Engineer: A glutamate sits in a loop beside the helices of this site, on a MarR family transcriptional regulator from Actinomycetes. The binder is an antibody Fv, numbered sequentially along each chain.

The target sequence is: MLAVRTLARVSRVLERSTAELNLAHYRVLSAIAGGDARASRVAQRLALGRPAISAAVDALTKRGLVVRSDVDGDQRATALSLTPLGERLLAETEAEMVARVGALAGRTPDPEQVLRVLGWLGPAIDELVAEHLASR

The starting heavy and light chains are: VH: EVQLQQSGAELVRPGALVKLSCKASGFIFKFQMIHWVKQRPEQGLELIGWIFPYNGKTIYDPKFQDKASITADTSSNTAYLQLSSLTSEDTAVYYCARWEIKYLDYWGQGTTLTVSS VL: DIKMTQSPSSMSASLGESVTITCKASRDITFGFSWYQQKPWKSPKTLIYYAKNLMDGVPSRFSGSGSGQDYSLTISSLESDDTATYYCLQSSGGTSTFGSGTKLELK

This is the structural model for those sequences.
């Protein structure tokens, strides 16, 4: 009970950092930056439906943060990449979020342990996502 | 009591390289973005770029991409601005400033750089 | 890639007067907008963040307003200590741009 309530409150701490780039759009930009150049691969990594990813890519493209291009002239295979503005906004947003979490950890008796424990959740989440995709 | 203490004035020749420092205290340095700002004599303020010391990530304004290199040392709580291939156009006061979310909240005292033959 | 037009570039006013400095952006600014004061031979000092919020220790005679493309800084009841150059900063969409500055002098 306490841990769940605390996680919900941590998400509010991040709200100012996501004022210009909400978490859903942040995750899409991050996936593209990490090498997921196709919308289908982004959908798989984020465990989201294609309409949701298409809507996010459309919005990010209208904002000038993402561009689409044809893969080797194949119009059925669309590649995604970040614009320079998209890279700057992604980097700034990520730095601001990490800074907020780090500042929060710094108010605890053991900042490094807090960050380490939170870090353990990343691989665990990846494993769950991988298991879900494999059961399809 | 947030403080950003910058290194002293520099007088250098054209073509040289200089490294300016900005020592932080009163906050957790590695979790705060630091911006560098240029002000030429009797001119306005220009953002050079920023560093996030936690992971070393930097972003530069395009005007400074080939001029400036920003680094940080978390063990000494110090950010650095390196300027290369100096010309008279690099004569300015350089400030470091702490970035909160979408604004600069605290400023260093500035370092005067003079590029003269 | 937002251009900031700050006006006036300089102004003179008397003690006790109210003055207004404006910044106009070339496009709507969604979130980050701030005002800075720089006295001669000193580093800038942050006055206002998020367009309207005063930094701690800033006198209440300073106020900020605006949204979208149009922003202003008002100094009511001008004091001699207010002689300075004032700058706006936009920080929207992954870019940041200072206005060109407004030099305020007392008559």
């Amino acid at each position: 009970m306490l841990a769940v309530r605390t996680l919900a409150r941590v998400s509010r701490v991040l709200e100012r950092s996501t004022a210009e780039l909400n978490l859903a759009h942040y995750r899409v930009l991050s996936a593209i930056a990490g090498g997921d150049a196709r919308a289908s691969r982004v959908a798989q990594r984020l465990a989201l439906g294609r309409p949701a990813i298409s809507a996010a890519v459309d919005a990010l493209t209208k904002r000038g943060l993402v561009v689409r291009s044809d893969v080797d002239g194949d119009q059925r295979a669309t590649a995604l990449s970040l614009t320079p503005l998209g890279e700057r906004l992604l980097a700034e947003t990520e730095a601001e979020m990490v800074a907020r979490v780090g500042a929060l950890a710094g108010r605890t008796p053991d900042p490094e342990q807090v960050l380490r424990v939170l870090g353990w959740l990343g691989p665990a989440i990846d494993e769950l996502v991988a298991e879900h995709l494999a059961s399809r | 009591e947030v403080q950003l203490q910058q290194s002293g004035a520099e007088l250098v020749r054209p073509g040289a390289l200089v490294k300016l420092s900005c020592k932080a205290s009163g906050f957790i340095f590695k979790f705060q973005m630091i911006h560098w700002v240029k002000q030429r004599p009797e001119q306005g303020l220009e953002l050079i770029g920023w560093i996030f010391p936690y992971n070393g990530k930097t972003i530069y304004d395009p005007k400074f991409q080939d001029k400036a290199s920003i680094t940080a040392d978390t063990s000494s709580n110090t950010a650095y601005l390196q300027l290369s291939s100096l010309t008279s156009e690099d004569t300015a006061v350089y400030y470091c400033a702490r970035w909160e979310i979408k604004y600069l909240d605290y400023w260093g005292q500035g370092t005067t750089l003079t590029v003269s033959s | 890639d937002i251009k900031m037009t700050q006006s006036p570039s300089s102004m003179s006013a008397s003690l006790g007067e109210s003055v207004t400095i404006t910044c106009k952006a070339s496009r709507d600014i969604t979130f980050g907008f701030s005002w800075y004061q720089q006295k001669p031979w000193k580093s800038p000092k942050t006055l206002i963040y998020y367009a309207k919020n005063l930094m701690d220790g800033v006198p209440s005679r300073f106020s900020g307003s605006g949204s979208g493309q149009d922003y202003s800084l008002t100094i009511s009841s001008l004091e001699s200590d207010d002689t300075a150059t004032y700058y706006c900063l936009q920080s929207s969409g992954g870019t940041s741009t200072f206005g060109s500055g407004t030099k305020l002098e007392l008559k």

How do they meet?

Analyst: All structures and outcomes here are computed predictions, with nothing measured. That glutamate, target Glu20, meets heavy Lys102 and several light residues. The heavy chain also covers a target helix carrying Ala91, Glu92, Ala95, Glu96 and Val98.

Engineer: The first variant changes heavy methionine 33 to glutamine, phenylalanine 52 to arginine, tyrosine 54 to valine and isoleucine 101 to leucine. The first three cover target Ala95, Val98 and Ala99; Ile101 touches target Arg16, Ser17, Glu96 and Arg100.

Analyst: The set is predicted to be very damaging, and no reliable binding pose emerges. Polar side chains probably suit that nonpolar patch poorly, though no change is tested alone.

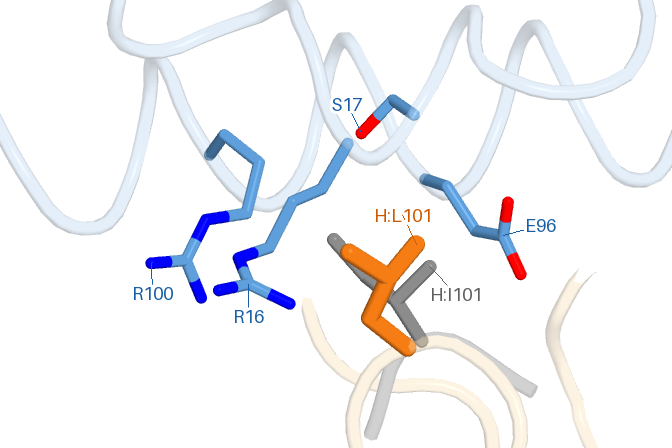
Heavy isoleucine 101 to leucine, overlaid on the earlier pose near target Arg16, Ser17, Glu96 and Arg100, with the old side chain gray, the new orange and the target blue. Each close-up shows one of several predicted models, with close polar atoms joined by dashes; the text follows the consensus of the predictions, so the two can differ.

Engineer: What about light glycine 93 to asparagine? Its backbone hydrogen-bonds to target Glu20.

Analyst: This ranks higher and becomes the running best. The backbone bond stays, and the new amide hydrogen-bonds to target Arg63, which likely explains the gain. Light Thr30 also settles against Glu20.

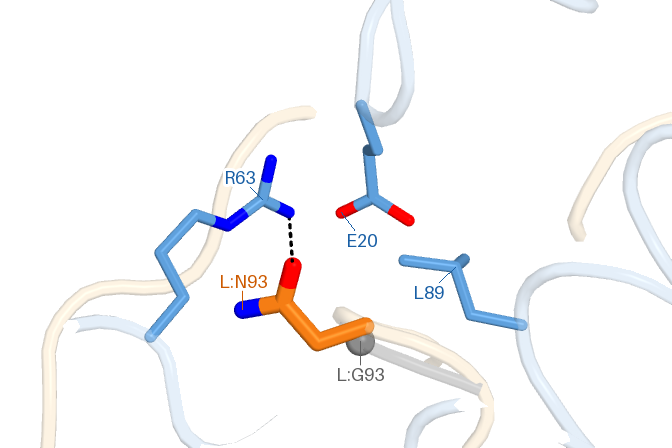
Light glycine 93 to asparagine, with target Glu20, Arg63 and Leu89.

Engineer: Next come heavy isoleucine 59 to tryptophan, tryptophan 99 to glutamine and lysine 102 to isoleucine, with light asparagine 93 to arginine. On the target, Ile59 touches Arg88 and Ala91, Trp99 bonds to Glu96, Lys102 pairs with Glu20 and Glu92, and Asn93 bonds to Glu20 and Arg63.

Analyst: The variant ranks far lower, with no dependable pose. Removing the lysine's salt bridges and placing an arginine near Arg63 are both plausible causes.

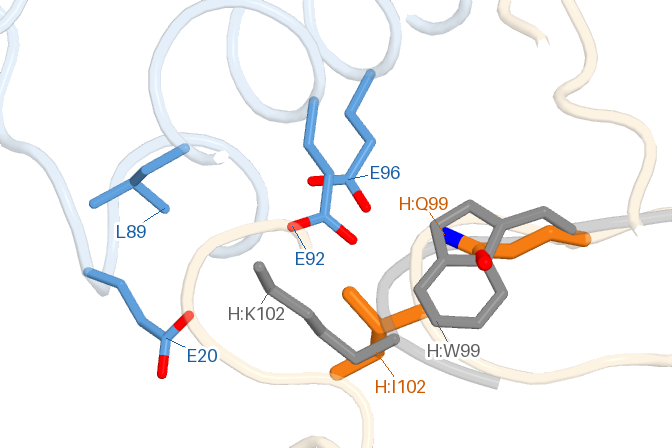
Heavy lysine 102 to isoleucine and tryptophan 99 to glutamine, overlaid on the earlier pose near target Glu20, Glu92 and Glu96.

Engineer: And heavy tryptophan 99 to arginine alone, replacing that hydrogen bond to target Glu96?

Analyst: It is predicted to be damaging. Arg99 forms salt bridges with target Glu92 and Glu96, but heavy Ile101 and light Tyr50 leave target Arg16, and light Thr30 stops packing against Glu20. The new charge pairs apparently fail to repay those losses.

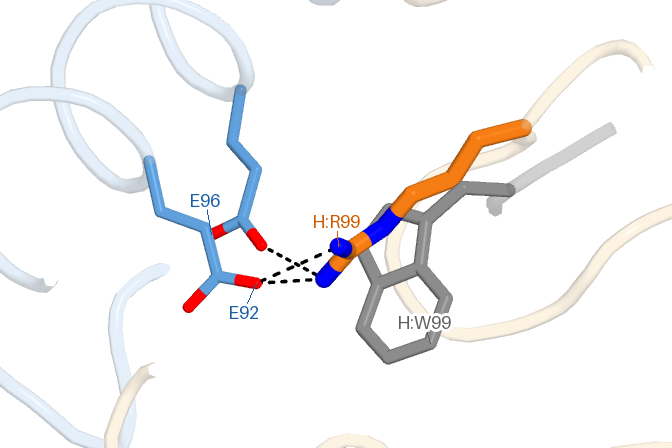
Heavy tryptophan 99 to arginine, with target Glu92 and Glu96.

Engineer: Take heavy glutamine 32 to arginine, phenylalanine 52 to leucine and isoleucine 101 to lysine, plus light serine 92 to tryptophan. Gln32 has no stable contact. On the target, Phe52 covers Ala95 and Val98, Ile101 touches Arg16, Ser17, Glu96 and Arg100, and Ser92 bonds to Glu20.

Analyst: Together they are predicted to be advantageous, and all carry forward. Arg32 grazes target Ala99, and Leu52 keeps both contacts. Lys101 bonds to the Arg16 backbone and touches Ala19 and Glu96, despite the like charge of nearby Arg100. Trp92 lies against Glu20 and Arg63, while light Asn93 adds a bond to the Arg63 backbone. This broader hold may outweigh the hydrogen bonds lost from heavy Trp99 and light Thr30 and Ser92, but the credit cannot be divided.

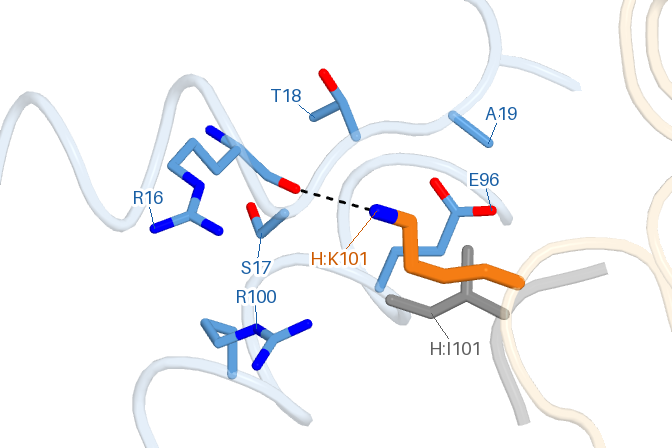
Heavy isoleucine 101 to lysine, with target Arg16, Ala19, Glu96 and Arg100.

Engineer: Now heavy tyrosine 54 to isoleucine, with light serine 91 to lysine, tryptophan 92 to lysine and asparagine 93 to tyrosine. Tyr54 rests on target Val98, Ser91 grazes Glu20 and Glu92, and the other two hold Glu20 and Arg63.

Analyst: That ranks lower. Lys91 gains a salt bridge to target Glu92 and Tyr93 reaches Leu85, but Ile54 only skims Val98, and the Arg63 and Ala19 contacts go. Those losses probably dominate.

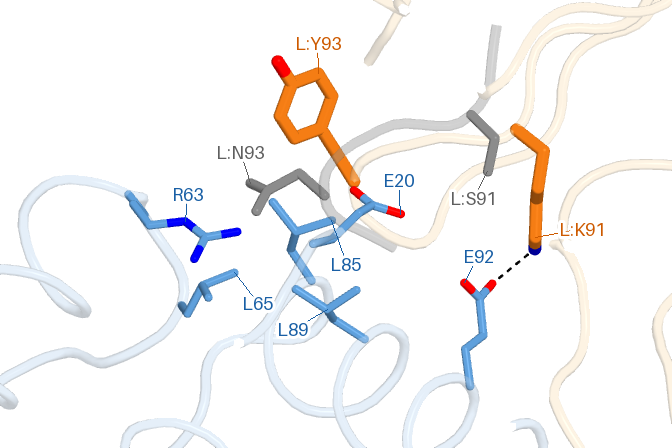
Light asparagine 93 to tyrosine and serine 91 to lysine, with target Glu20, Arg63, Leu85 and Glu92.

Engineer: What does heavy tryptophan 99 to arginine do on this running best, where the tryptophan only brushes target Glu92 and Glu96?

Analyst: Here it is predicted to be tolerated, ranking about level, and is not kept. Arg99 pairs with Glu92 and heavy Lys102 with Glu96, while heavy Lys101 lets go of target Arg16 and Glu96. The trade seems even.

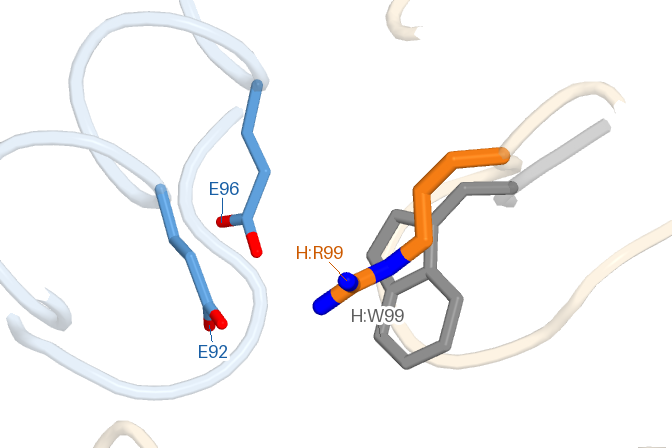
Heavy tryptophan 99 to arginine, beside target Glu92 and Glu96.

Engineer: Consider heavy methionine 33 to tryptophan and leucine 52 to tyrosine, with light serine 91 to arginine and glycine 94 to tryptophan. The heavy pair covers target Ala95 and Val98, Ser91 grazes Glu20 and Glu92, and the Gly94 backbone bonds to Arg88.

Analyst: The prediction is severely damaging, with no credible placement of the antibody. Every side chain grows, so crowding is a reasonable guess.

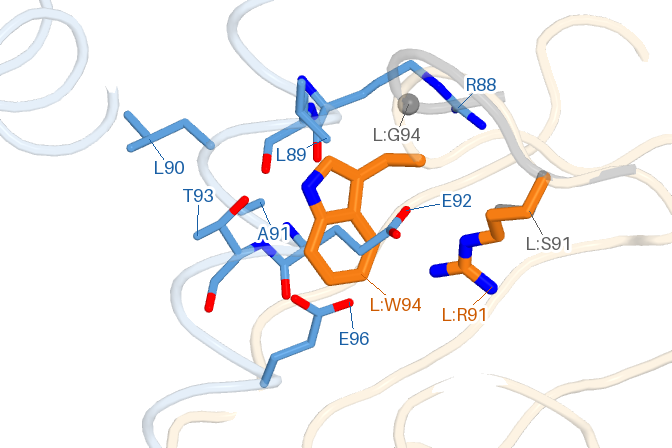
Light glycine 94 to tryptophan and serine 91 to arginine, overlaid on the earlier pose near target Arg88, Leu89 and Glu92.

Engineer: How about heavy arginine 32 to tyrosine and leucine 52 to phenylalanine, with light tryptophan 92 to aspartate and asparagine 93 to leucine? Arg32 grazes target Ala99, Leu52 covers Ala95 and Val98, and the light pair holds Glu20 and Arg63.

Analyst: It ranks below the running best. Phe52 keeps its contacts, but Tyr32 finds no partner. Asp92 puts a negative charge beside target Glu20, and Leu93 cannot make the side-chain bonds to Arg63; both probably hurt.

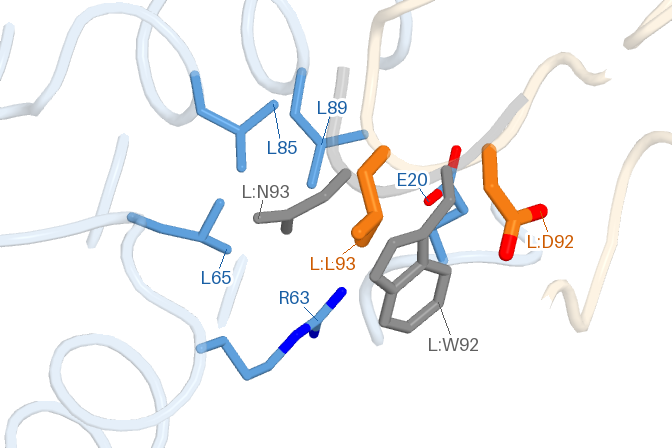
Light asparagine 93 to leucine and tryptophan 92 to aspartate, with target Glu20 and Arg63.

Engineer: Another variant changes heavy isoleucine 28 to glutamine, lysine 30 to tyrosine, phenylalanine 31 to serine and lysine 102 to histidine. On the target, Ile28 skims Gly102 and Gly106, Lys30 pairs with Glu112, Phe31 covers Val98, Gly102 and Leu115, and Lys102 touches Ala19 and pairs with Glu20 and Glu92.

Analyst: This ranks much lower, and its pose is uncertain. Giving up salt bridges and a hydrophobic anchor together may be too much.

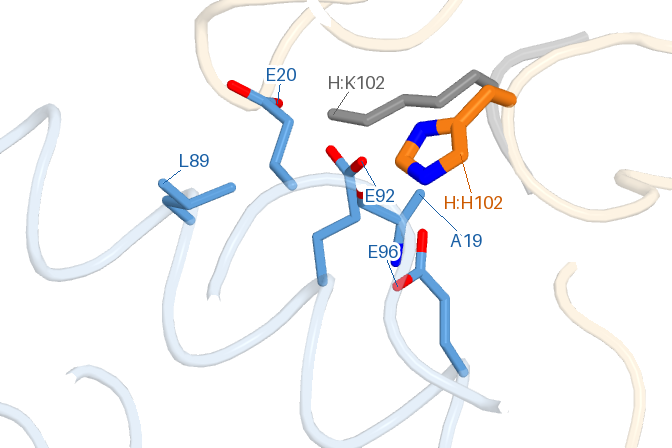
Heavy lysine 102 to histidine, overlaid on the earlier pose near target Ala19, Glu20, Glu92 and Glu96.

Engineer: Suppose heavy tryptophan 99 to arginine comes with light alanine 51 to serine, threonine 95 to serine and serine 96 to asparagine. Trp99 brushes target Glu92 and Glu96, Thr95 brushes Leu85 and Arg88, and the others have no lasting contact.

Analyst: The combination is predicted to be advantageous and becomes the running best. Arg99 pairs with target Glu92, and Asn96 hydrogen-bonds to it. Ser95 skims Leu85, and Ser51 stays out of contact. Elsewhere, heavy Lys102 pairs with target Glu96, light Asp1 pairs with Arg88, and heavy Arg32 settles on Ala99. Since Arg99 alone is neutral on this background, the light changes seem to matter, perhaps through Asn96.

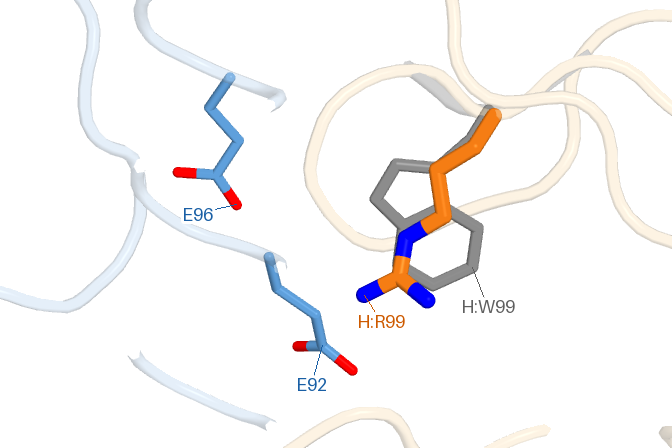
Heavy tryptophan 99 to arginine, shown with target Glu92 and Glu96.

Engineer: Then heavy lysine 30 to arginine, phenylalanine 31 to tryptophan and leucine 52 to phenylalanine, with light asparagine 93 to glycine? On the target, Lys30 pairs with Glu112, Phe31 covers Val98, Gly102 and Leu115, Leu52 covers Ala95 and Val98, and Asn93 bonds to Glu20 and Arg63.

Analyst: A large drop in rank follows. The new heavy residues keep the old contacts, and Trp31 adds target Ala99. However, Gly93 abandons Arg63, and heavy Arg32, Trp50 and Lys101 lose their hold on Ala99, Ala95 and Arg16 respectively. Larger rings may shift the fit, compounding the loss of the asparagine.

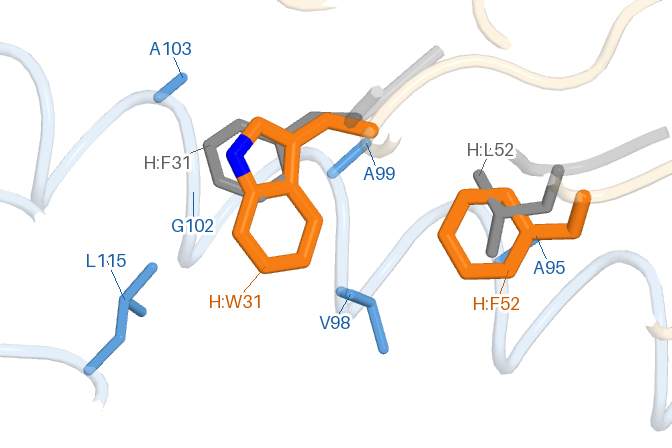
Heavy phenylalanine 31 to tryptophan and leucine 52 to phenylalanine, with target Ala95, Val98, Ala99, Gly102 and Leu115.

Engineer: What of heavy phenylalanine 31 to lysine and isoleucine 59 to tryptophan, with light serine 91 to tyrosine and glycine 94 to lysine? On the target, Phe31 covers Val98, Gly102 and Leu115, Ile59 touches Arg88 and Ala91, Ser91 grazes Glu20, and Gly94 bonds to Arg88.

Analyst: They are predicted to be highly damaging, leaving no trustworthy pose. One lysine would face a nonpolar patch and the other a positive arginine, so either could contribute.

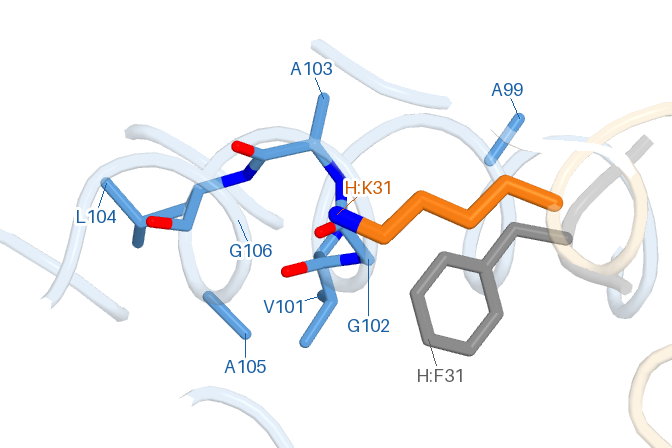
Heavy phenylalanine 31 to lysine, overlaid on the earlier pose near target Ala99, Gly102 and Ala103.

Engineer: Next are heavy phenylalanine 31 to leucine, arginine 32 to glycine and arginine 99 to glutamine, with light glycine 94 to phenylalanine. Phe31 covers that same patch, Arg32 touches target Ala99, Arg99 pairs with Glu92, and Gly94 bonds to Arg88.

Analyst: This falls far down the ranking, without a convincing pose. Reduced packing, a missing charge or bulk at the glycine could each be responsible.

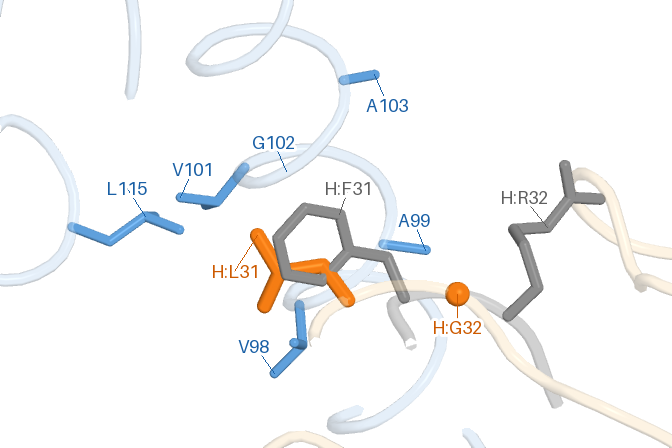
Heavy phenylalanine 31 to leucine and arginine 32 to glycine, overlaid on the earlier pose near target Val98, Ala99, Gly102 and Leu115.

Engineer: And heavy leucine 52 to tyrosine by itself, where the leucine covers target Ala95 and Val98?

Analyst: That single change is predicted to be very damaging. Tyr52 keeps both contacts, but heavy Phe31 and Tyr54 leave Val98, and heavy Arg32 leaves Ala99. The longer, hydroxyl-tipped ring seems to displace its neighbours from the helix.

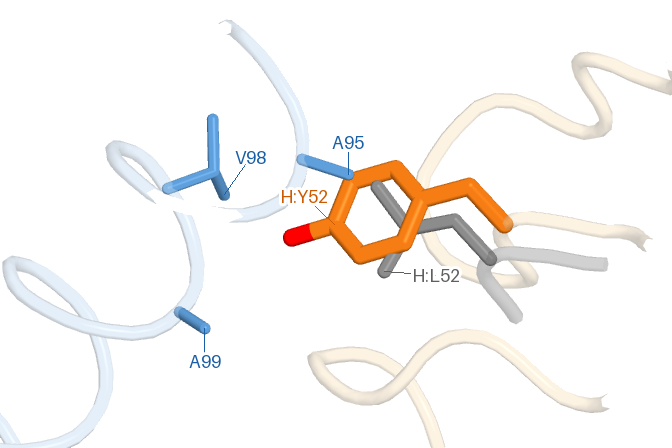
Heavy leucine 52 to tyrosine, with target Ala95, Val98 and Ala99.

Engineer: Take heavy tryptophan 50 to asparagine and lysine 101 to leucine, with light asparagine 93 to tryptophan and glycine 94 to tyrosine. On the target, Trp50 covers Ala91, Glu92 and Ala95, Lys101 holds Arg16 and Ala19, Asn93 bonds to Glu20 and Arg63, and Gly94 to Arg88.

Analyst: It ranks far lower, and the complex cannot be modelled reliably. Losing a broad ring and polar side chains while crowding the light loop may explain it.

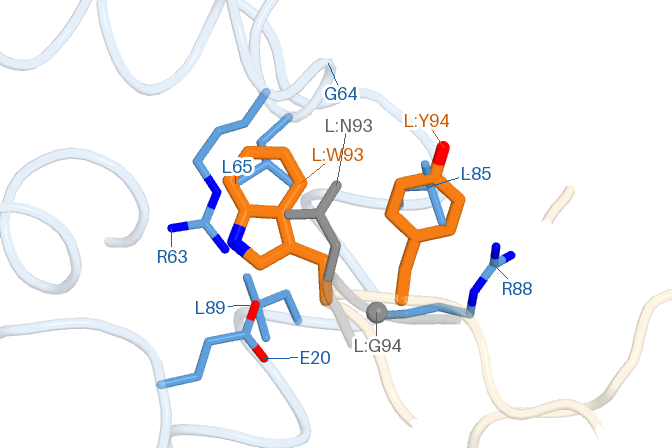
Light asparagine 93 to tryptophan and glycine 94 to tyrosine, overlaid on the earlier pose near target Glu20, Arg63, Leu85 and Arg88.

Engineer: Which design leads overall?

Analyst: The one carrying heavy Arg32, Leu52, Arg99 and Lys101, with light Ser51, Trp92, Asn93, Ser95 and Asn96. It ranks far higher than the start, with a confidently predicted interface.

Its chains are: VH: EVQLQQSGAELVRPGALVKLSCKASGFIFKFRMIHWVKQRPEQGLELIGWILPYNGKTIYDPKFQDKASITADTSSNTAYLQLSSLTSEDTAVYYCARREKKYLDYWGQGTTLTVSS VL: DIKMTQSPSSMSASLGESVTITCKASRDITFGFSWYQQKPWKSPKTLIYYSKNLMDGVPSRFSGSGSGQDYSLTISSLESDDTATYYCLQSWNGSNTFGSGTKLELK

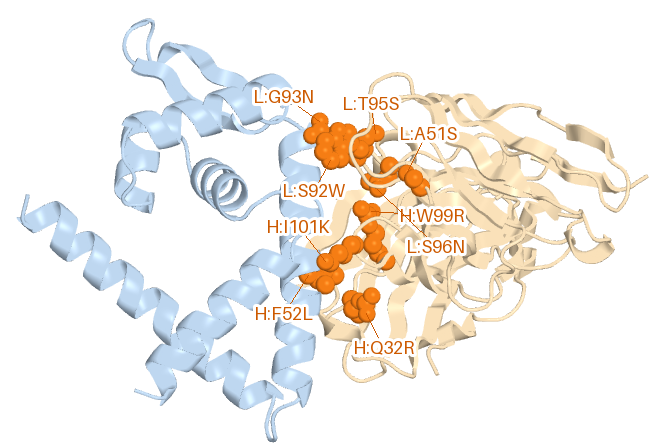
The final complex, with the target pale blue, the binder pale orange and side chains differing from the start as orange spheres.

Engineer: So what does this target want from a binder?

Analyst: The predictions favor positive and polar side chains at target Glu20, Glu92 and Glu96, supplied by heavy Lys102 and Arg99 and light Asn96, although the arginine's value depends on its surroundings. Heavy Lys30 pairs with target Glu112, and heavy Lys101 bonds to the Arg16 backbone. Light 93 favors an amide that reaches target Arg63, the only gain isolated to one change, with light Trp92 packing alongside.

The target's nonpolar stretch from Ala91 to Gly102 favors closely fitted hydrophobic residues: heavy Phe31, Met33, Trp50, Leu52, Tyr54 and Ile59. Tyrosine at heavy 52 is the clearest thing to avoid. On weaker evidence from grouped changes, the predictions also disfavor replacing light Gly94, removing the charge at heavy 102, placing an acid beside target Glu20, and putting charges on the nonpolar patch.